Side-chain recognition of UPF0146 protein B2G88_15775 by an antibody Fv

The target is UPF0146 protein B2G88_15775 from Natronolimnobius baerhuensis.

Target sequence: MINYLTRFEHVVEIGIGRRTDLAVTLENAGVSVVATDITQREVPAGVEFVEDDIVDPDLAVYADADAIYARNLPPELHRPALEVAREVDTAFYFTTLGGDQPTVPVERKTVQEGTLYVAHDGDEQST

Starting Fv, numbered sequentially along each chain: VH: EVQLVESGGGLVQPGRSLKLSCLASGSSFKGRPIKWIRQAPGKGLEWVASIKKSGKMIYYADTVKGRFTISRDNARNTLYLQMTSLRSEDTALYYCAANLEGFPATMMHFWGPGTVVTVSS VL: EIVLTQSPTTMAASPGEKVTLNCLASSSGGRVTWYQQKSGASPKLWIYGTSFLDSGVPNRFSGSGSGTSYSLAISSMEAEDVATYYCLHRDRDNEITFGAGTKLELK

Backbone model:
Amino acid sequence: MINYLTRFEHVVEIGIGRRTDLAVTLENAGVSVVATDITQREVPAGVEFVEDDIVDPDLAVYADADAIYARNLPPELHRPALEVAREVDTAFYFTTLGGDQPTVPVERKTVQEGTLYVAHDGDEQST
Amino acid sequence: EVQLVESGGGLVQPGRSLKLSCLASGSSFKGRPIKWIRQAPGKGLEWVASIKKSGKMIYYADTVKGRFTISRDNARNTLYLQMTSLRSEDTALYYCAANLEGFPATMMHFWGPGTVVTVSS
Amino acid sequence: EIVLTQSPTTMAASPGEKVTLNCLASSSGGRVTWYQQKSGASPKLWIYGTSFLDSGVPNRFSGSGSGTSYSLAISSMEAEDVATYYCLHRDRDNEITFGAGTKLELK
Repeated sequence: MINYLTRFEHVVEIGIGRRTDLAVTLENAGVSVVATDITQREVPAGVEFVEDDIVDPDLAVYADADAIYARNLPPELHRPALEVAREVDTAFYFTTLGGDQPTVPVERKTVQEGTLYVAHDGDEQST
Repeated sequence: EVQLVESGGGLVQPGRSLKLSCLASGSSFKGRPIKWIRQAPGKGLEWVASIKKSGKMIYYADTVKGRFTISRDNARNTLYLQMTSLRSEDTALYYCAANLEGFPATMMHFWGPGTVVTVSS
Repeated sequence: EIVLTQSPTTMAASPGEKVTLNCLASSSGGRVTWYQQKSGASPKLWIYGTSFLDSGVPNRFSGSGSGTSYSLAISSMEAEDVATYYCLHRDRDNEITFGAGTKLELK
């Protein structure tokens, strides 16, 4: 996952929870990270946090990102997150828990941690 | 491969307006962020404006805010820059530049040859 | 926002010399991109993400830096490296800032 994200200059993490390791690693590599969650979270220095719900988003939070990404994204959030990414013209990357399958069109990438999903519209226009 | 060609430059008086165009060929603009970059004679590069693929996400340099309008027509593979209230400091070669989709904003892979704008009394 | 100061303004180097071009950011900017522009030509993407060479860029080029100090280096100058080099930064608001450029000439 990190290898795909380190090429970007600015990214937004959806639902950071308590797991700040990826955001910190990205910031140390020079990638600007905004972390979001529906609940206020403490984040390390260098990572900016914004409380936001991807189902009822403030689009300004995502508007300037090169990509949005999520770890262990629940299936009910796949479509809402894709819709935000479409509205602000950003790439969307995510992983899932266990046997959960993507509910949106994706390209699959094999990474050290398992499968990284790259969301797209699933038609020729994605070329 | 996309090829970009700017047009619409010329000599204009201060306070007047001018509209630049950038036409893509070979490949579609669709799916690509596109920018206007300018270069004053003997000077460095200056970013002017950016527009993302849908045409909804638009950004301007402070030096042009309120005077310039960027827009795109994806069906015609054309980018526009409407310039108003032109000043002598707007004199420059104006490039359009496009990114590959899914790459950072600073990675402009395709550039046109530019169109010259001269603002002089 | 971030001002990029490139130094020197002009540099001359003989074939085979090591060249270092500097880009100083007014505050910590994370990443810097470099463009090469030859006289009479459009700029070309050269180095992105501070240190990654774009496709087709010769391996004698390298980029480095962190915090506020960044550089582009050429391990052995060649005549085809004569150009003006620009550093570039993008902030979170998608505002893009170029340095003023360093003109590299053959001695």

All structures here are predicted, and every binding outcome is computed from them rather than measured.

Candidate 1. Light R31T replaces a CDR-L1 arginine that hydrogen-bonds to the backbone of target Thr6 and Ala29 and rests against Gly30. The variant is predicted to engage the target far less strongly than the baseline, the best design so far. No reliable binding geometry emerges. Threonine is probably too short to reach those backbone groups.

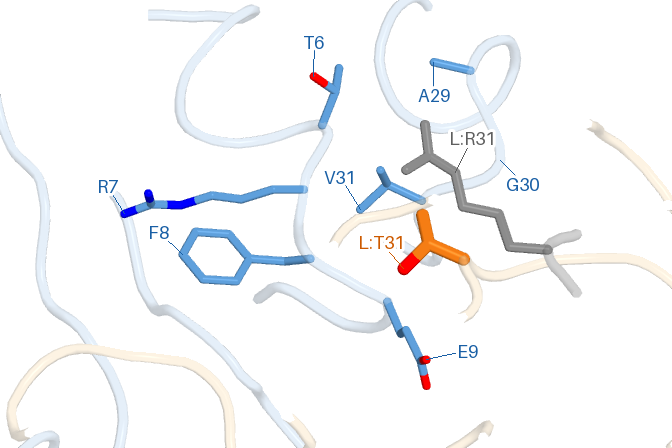
Light R31T, with the old side chain gray, the new one orange, and target residues, including Thr6, Ala29 and Gly30, blue. In every panel, a dashed line is a polar contact in that particular model; the description keeps to bonds found in a majority of the models.

Candidate 2. Light D93N alters a CDR-L3 aspartate lying near the like charge of target Asp64. Predicted binding is on par with the baseline, which stays. The asparagine only grazes Asp64, and light Arg92 trades its hydrogen bond to target Ser32 for one to His10. Any repulsion from the aspartate seems to cost little.

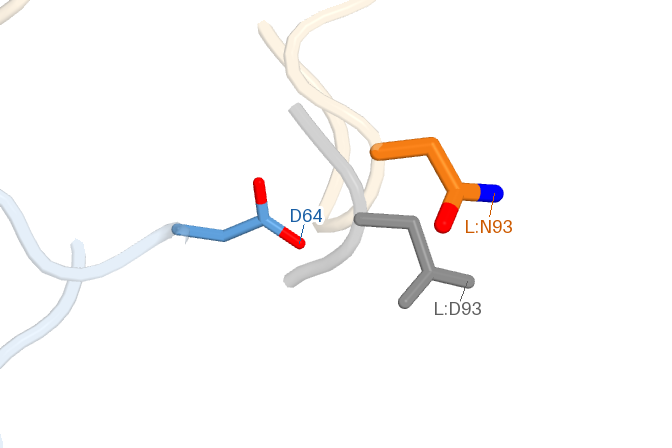
Light D93N beside target Asp64.

Candidate 3. Light R90F removes a CDR-L3 arginine that forms salt bridges with target Glu9 and Asp66 and hydrogen-bonds to the Asp64 backbone. The predicted outcome is a large loss of affinity. The complex cannot be modelled with confidence, plausibly because phenylalanine offers this acidic patch neither charge nor a hydrogen-bond donor.

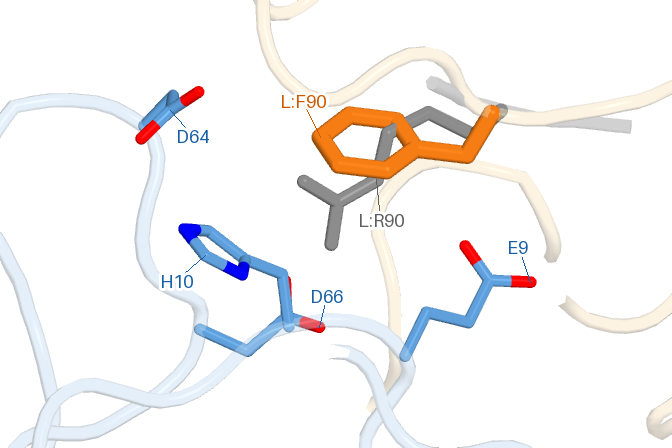
Light R90F with target Glu9, Asp64 and Asp66.

Candidate 4. Light R90N puts a small amide in place of the same arginine between target Glu9 and Asp66. This Fv falls far short of the baseline in modelled binding, and its placement is uncertain. Polarity alone appears insufficient, since asparagine can donate hydrogen bonds but is short and neutral.

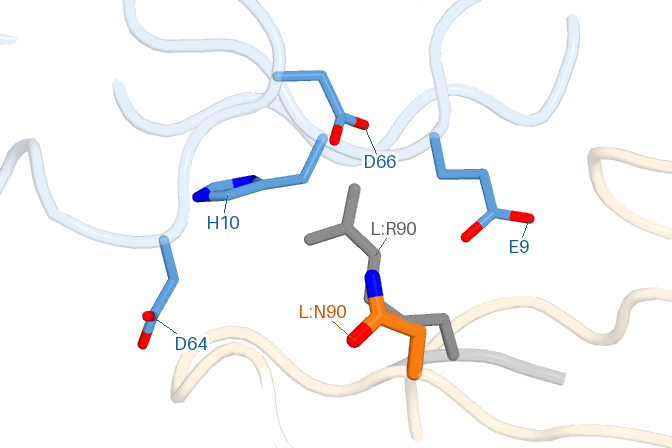
Light R90N with target Glu9, Asp64 and Asp66.

Candidate 5. Heavy K53G deletes a CDR-H2 side chain that leans against target Asp89. The candidate is expected to bind about as strongly as the baseline and is not adopted. Glycine keeps only a marginal contact with Asp89, while light Arg92 gains a hydrogen bond to target His10. The lysine forms no salt bridge in the model, which may explain why it is dispensable.

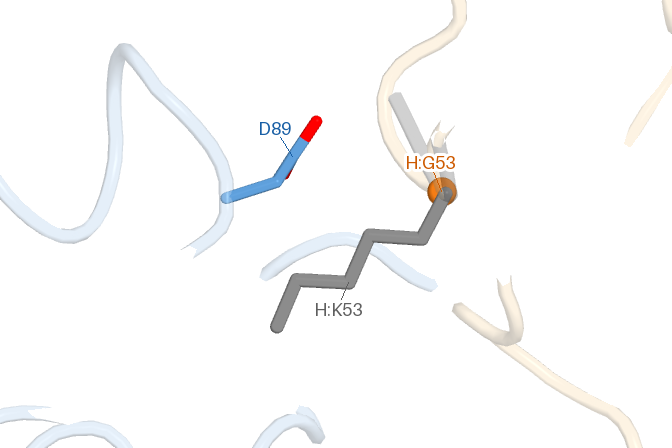
Heavy K53G beside target Asp89.

Candidate 6. Light R90Y substitutes tyrosine for the arginine paired with target Glu9 and Asp66. The variant is predicted to engage the target much more weakly than the baseline, with no dependable docking arrangement. Phenylalanine, asparagine and tyrosine differ in size and polarity but are all neutral, so the lost positive charge is the likeliest common cause.

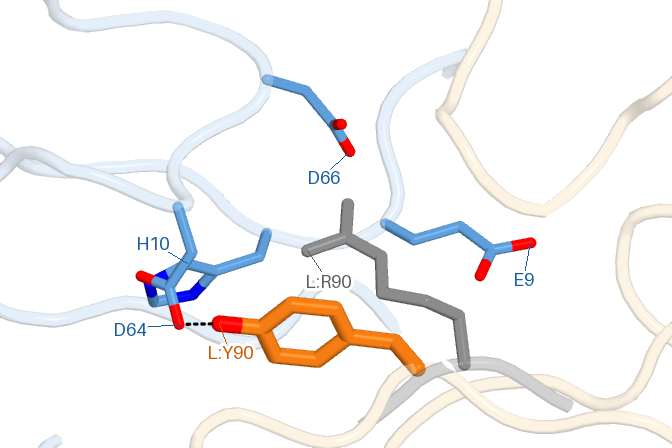
Light R90Y with target Glu9, Asp64 and Asp66.

Candidate 7. Heavy P104R changes a CDR-H3 proline nestled against target Phe8 and Glu9. Computed binding is far worse than that of the baseline, and the position of the Fv is unresolved. Despite the acidic neighbours, arginine may be too large here, or the loop may need proline's rigidity.

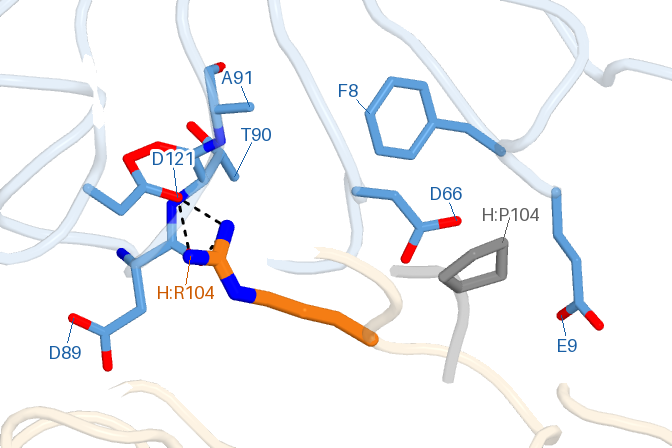
Heavy P104R with target Phe8, Glu9, Asp66 and Asp89.

Candidate 8. Light R31V exchanges the arginine bonded to the backbone of target Thr6 and Ala29 for a branched hydrocarbon. A large loss of affinity is predicted, and no trustworthy complex results. Valine is as short as threonine and has no side-chain donor, so it presumably leaves that backbone unpartnered.

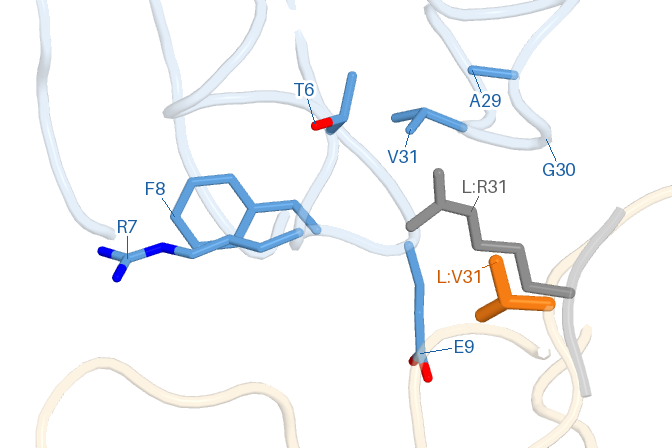
Light R31V laid onto the baseline's pose, with target Thr6, Ala29 and Gly30.

Candidate 9. Light R31M places a long, flexible side chain where arginine meets target Thr6, Ala29 and Gly30. In the prediction, this Fv greatly underperforms the baseline and finds no well-defined binding mode. Methionine approaches arginine's reach without its donors, suggesting that length alone is not enough.

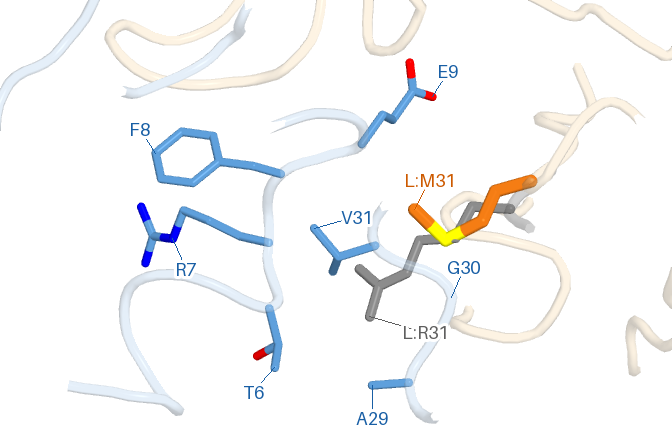
Light R31M with target Thr6, Ala29 and Gly30.

Candidate 10. Heavy Y59L replaces a CDR-H2 tyrosine that hydrogen-bonds to target Asp64 and to the backbone of Ala63. The candidate is expected to bind far more weakly than the baseline. Its orientation on the target is unreliable. Leucine lacks both the hydroxyl and the ring that positions it, and either loss could be responsible.

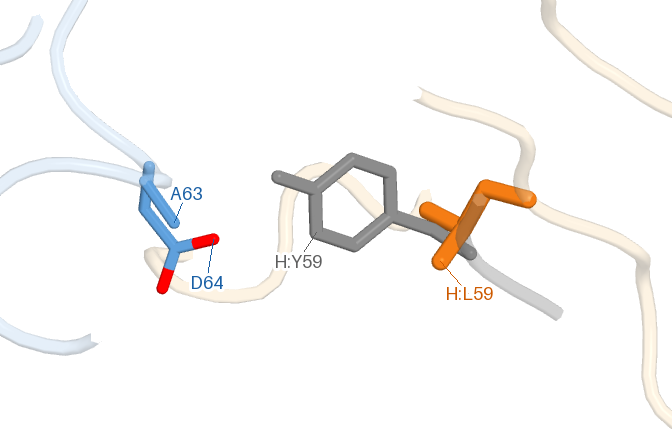
Heavy Y59L with target Ala63 and Asp64.

Candidate 11. Heavy T106S trims a methyl group from a CDR-H3 threonine that presses against target Glu9 and hydrogen-bonds to it. The variant is predicted to engage the target more strongly than the baseline, and it becomes the new baseline. Serine keeps the hydrogen bond without the close packing. The contacts do not explain the gain, though a smaller residue may leave the glutamate more room.

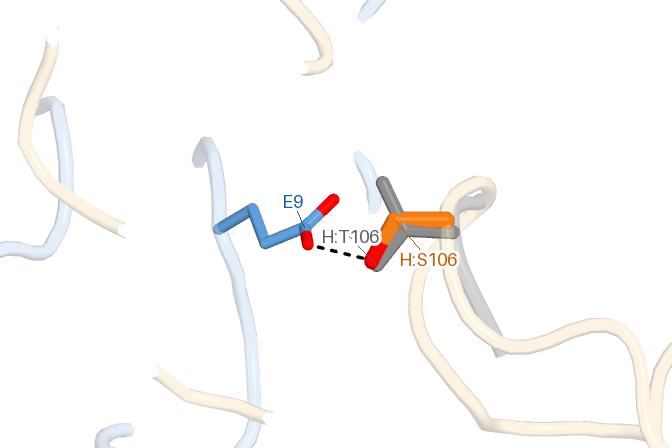
Heavy T106S beside target Glu9.

Candidate 12. Light R31Y replaces an arginine that, in the new baseline, bonds to the backbone of target Phe8 as well as Thr6 and Ala29. Modelled binding is far worse than that of the baseline, and no convincing pose is found. A hydroxyl on a rigid ring probably cannot reproduce the spread of donors on arginine's flexible tip.

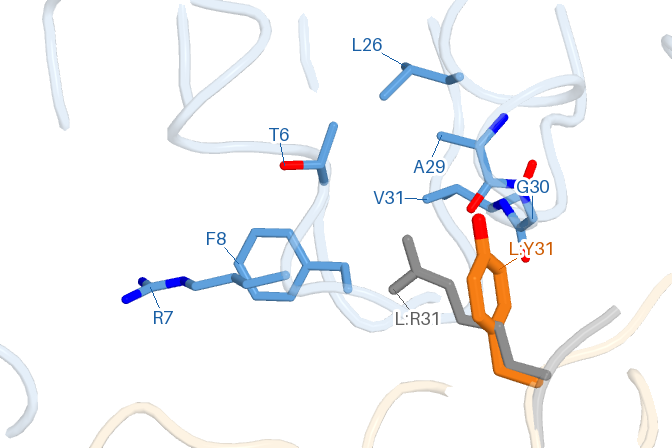
Light R31Y laid onto the baseline's pose, with target Thr6, Phe8, Ala29 and Gly30.

Candidate 13. Light R92A truncates a CDR-L3 arginine that lies against target His10 and Ser32, hydrogen-bonds to Ser32, and forms salt bridges with Glu27 and Glu48. The predicted outcome is a loss of affinity. Alanine merely brushes target His10 and Asp64. Heavy Tyr59 also loses its packing against Asp64, and light Asn94 its bond to that residue's backbone, so the arginine may steady the surrounding interface.

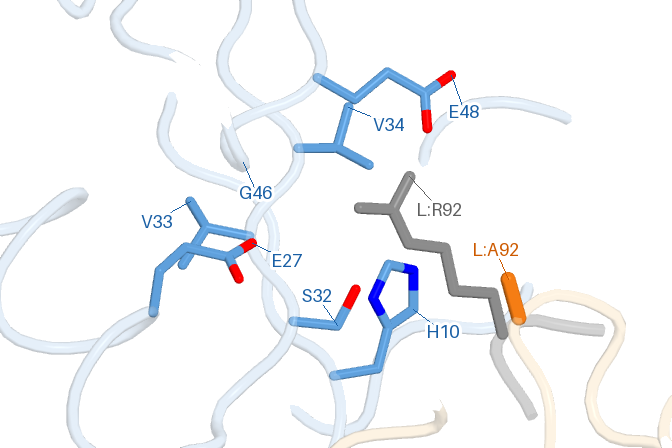
Light R92A with target His10, Glu27, Ser32 and Glu48.

Candidate 14. Heavy G102D adds an acidic side chain to a CDR-H3 glycine that scarcely meets target Arg7 and Phe8. This Fv outperforms the baseline in predicted binding and takes its place, retaining heavy T106S. The backbone of heavy Asp102 hydrogen-bonds to target Arg7, and heavy Pro104 now rests against Arg7 too. No salt bridge appears, so the benefit may come from a better-seated loop, perhaps helped by longer-range charge attraction.

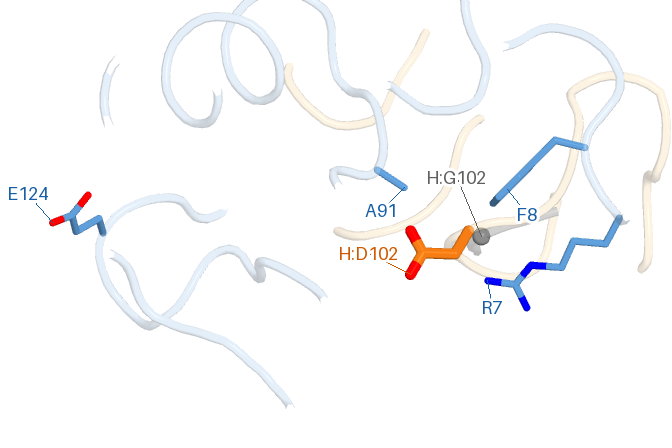
Heavy G102D with target Arg7 and Phe8.

Candidate 15. Light R92Y puts an aromatic ring in place of the arginine paired with target Glu27 and Glu48. The candidate is expected to bind far more weakly than the baseline. Tyrosine makes only glancing contact with target His10, Ser32 and Asp64, and heavy Tyr59 no longer packs against Asp64. As with alanine, the missing salt bridges are a likely cause, and an ill-fitting ring may add to the penalty.

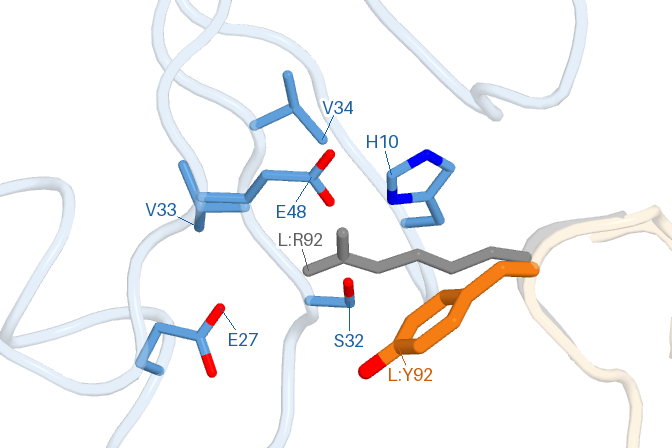
Light R92Y with target His10, Glu27, Ser32 and Glu48.

Candidate 16. Light R31Q substitutes an amide for the arginine bonded to the backbone of target Thr6, Phe8 and Ala29. The variant is predicted to engage the target less strongly than the baseline, though the loss is milder than with the other replacements here. Glutamine keeps the Ala29 bond and the Gly30 packing and adds a bond to the Gly30 backbone, but gives up Thr6 and Phe8. A flexible donor seems to recover part of arginine's role, without the reach to span both stretches of backbone.

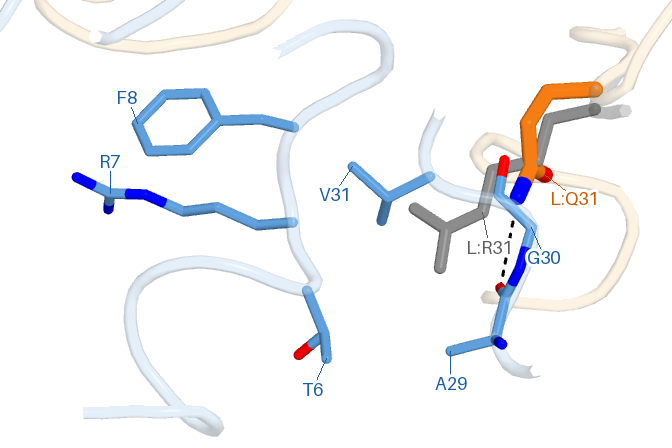
Light R31Q with target Thr6, Phe8, Ala29 and Gly30.

The best design carries heavy T106S and heavy G102D. Its predicted binding is far better than that of the starting Fv, and its interface is modelled with moderate confidence.

Final sequence: VH: EVQLVESGGGLVQPGRSLKLSCLASGSSFKGRPIKWIRQAPGKGLEWVASIKKSGKMIYYADTVKGRFTISRDNARNTLYLQMTSLRSEDTALYYCAANLEDFPASMMHFWGPGTVVTVSS VL: EIVLTQSPTTMAASPGEKVTLNCLASSSGGRVTWYQQKSGASPKLWIYGTSFLDSGVPNRFSGSGSGTSYSLAISSMEAEDVATYYCLHRDRDNEITFGAGTKLELK

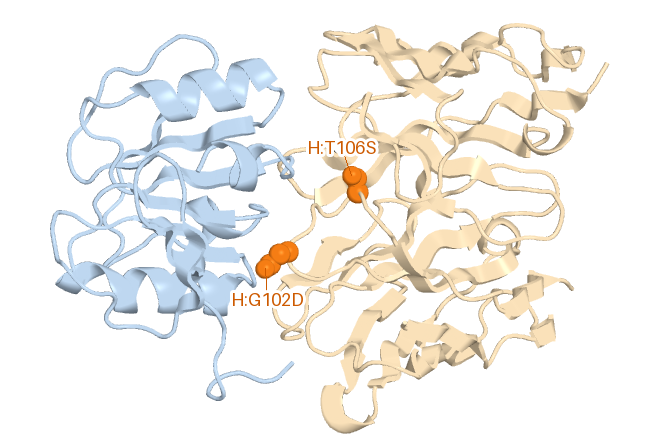
The final complex, with the target pale blue, the Fv pale orange, and side chains that differ from the start as orange spheres.

For this target, the predictions favor arginine at three light-chain positions. Light Arg31 supplies long-reaching donors to the backbone of target Thr6, Phe8 and Ala29, light Arg90 pairs with target Glu9 and Asp66, and light Arg92 with target Glu27 and Glu48. Every neutral replacement tried at these sites lowers predicted affinity, whether small, polar or aromatic.

In the heavy chain, the models favor Tyr59 for hydrogen bonding to target Ala63 and Asp64, and a CDR-H3 fitted to target Arg7, Phe8 and Glu9 through Asp102, a compact Pro104 and the small hydroxyl of Ser106. Leucine at heavy 59 and arginine at heavy 104 are best avoided. Heavy Lys52, Ser54, Lys56 and Met57 also contact the target around Ala63 and Glu87 to Asp89, but their importance is untested. Removing the charge at heavy 53 or light 93 changes little, so the predictions favor charge where it has a well-placed partner, rather than a generally more positive Fv.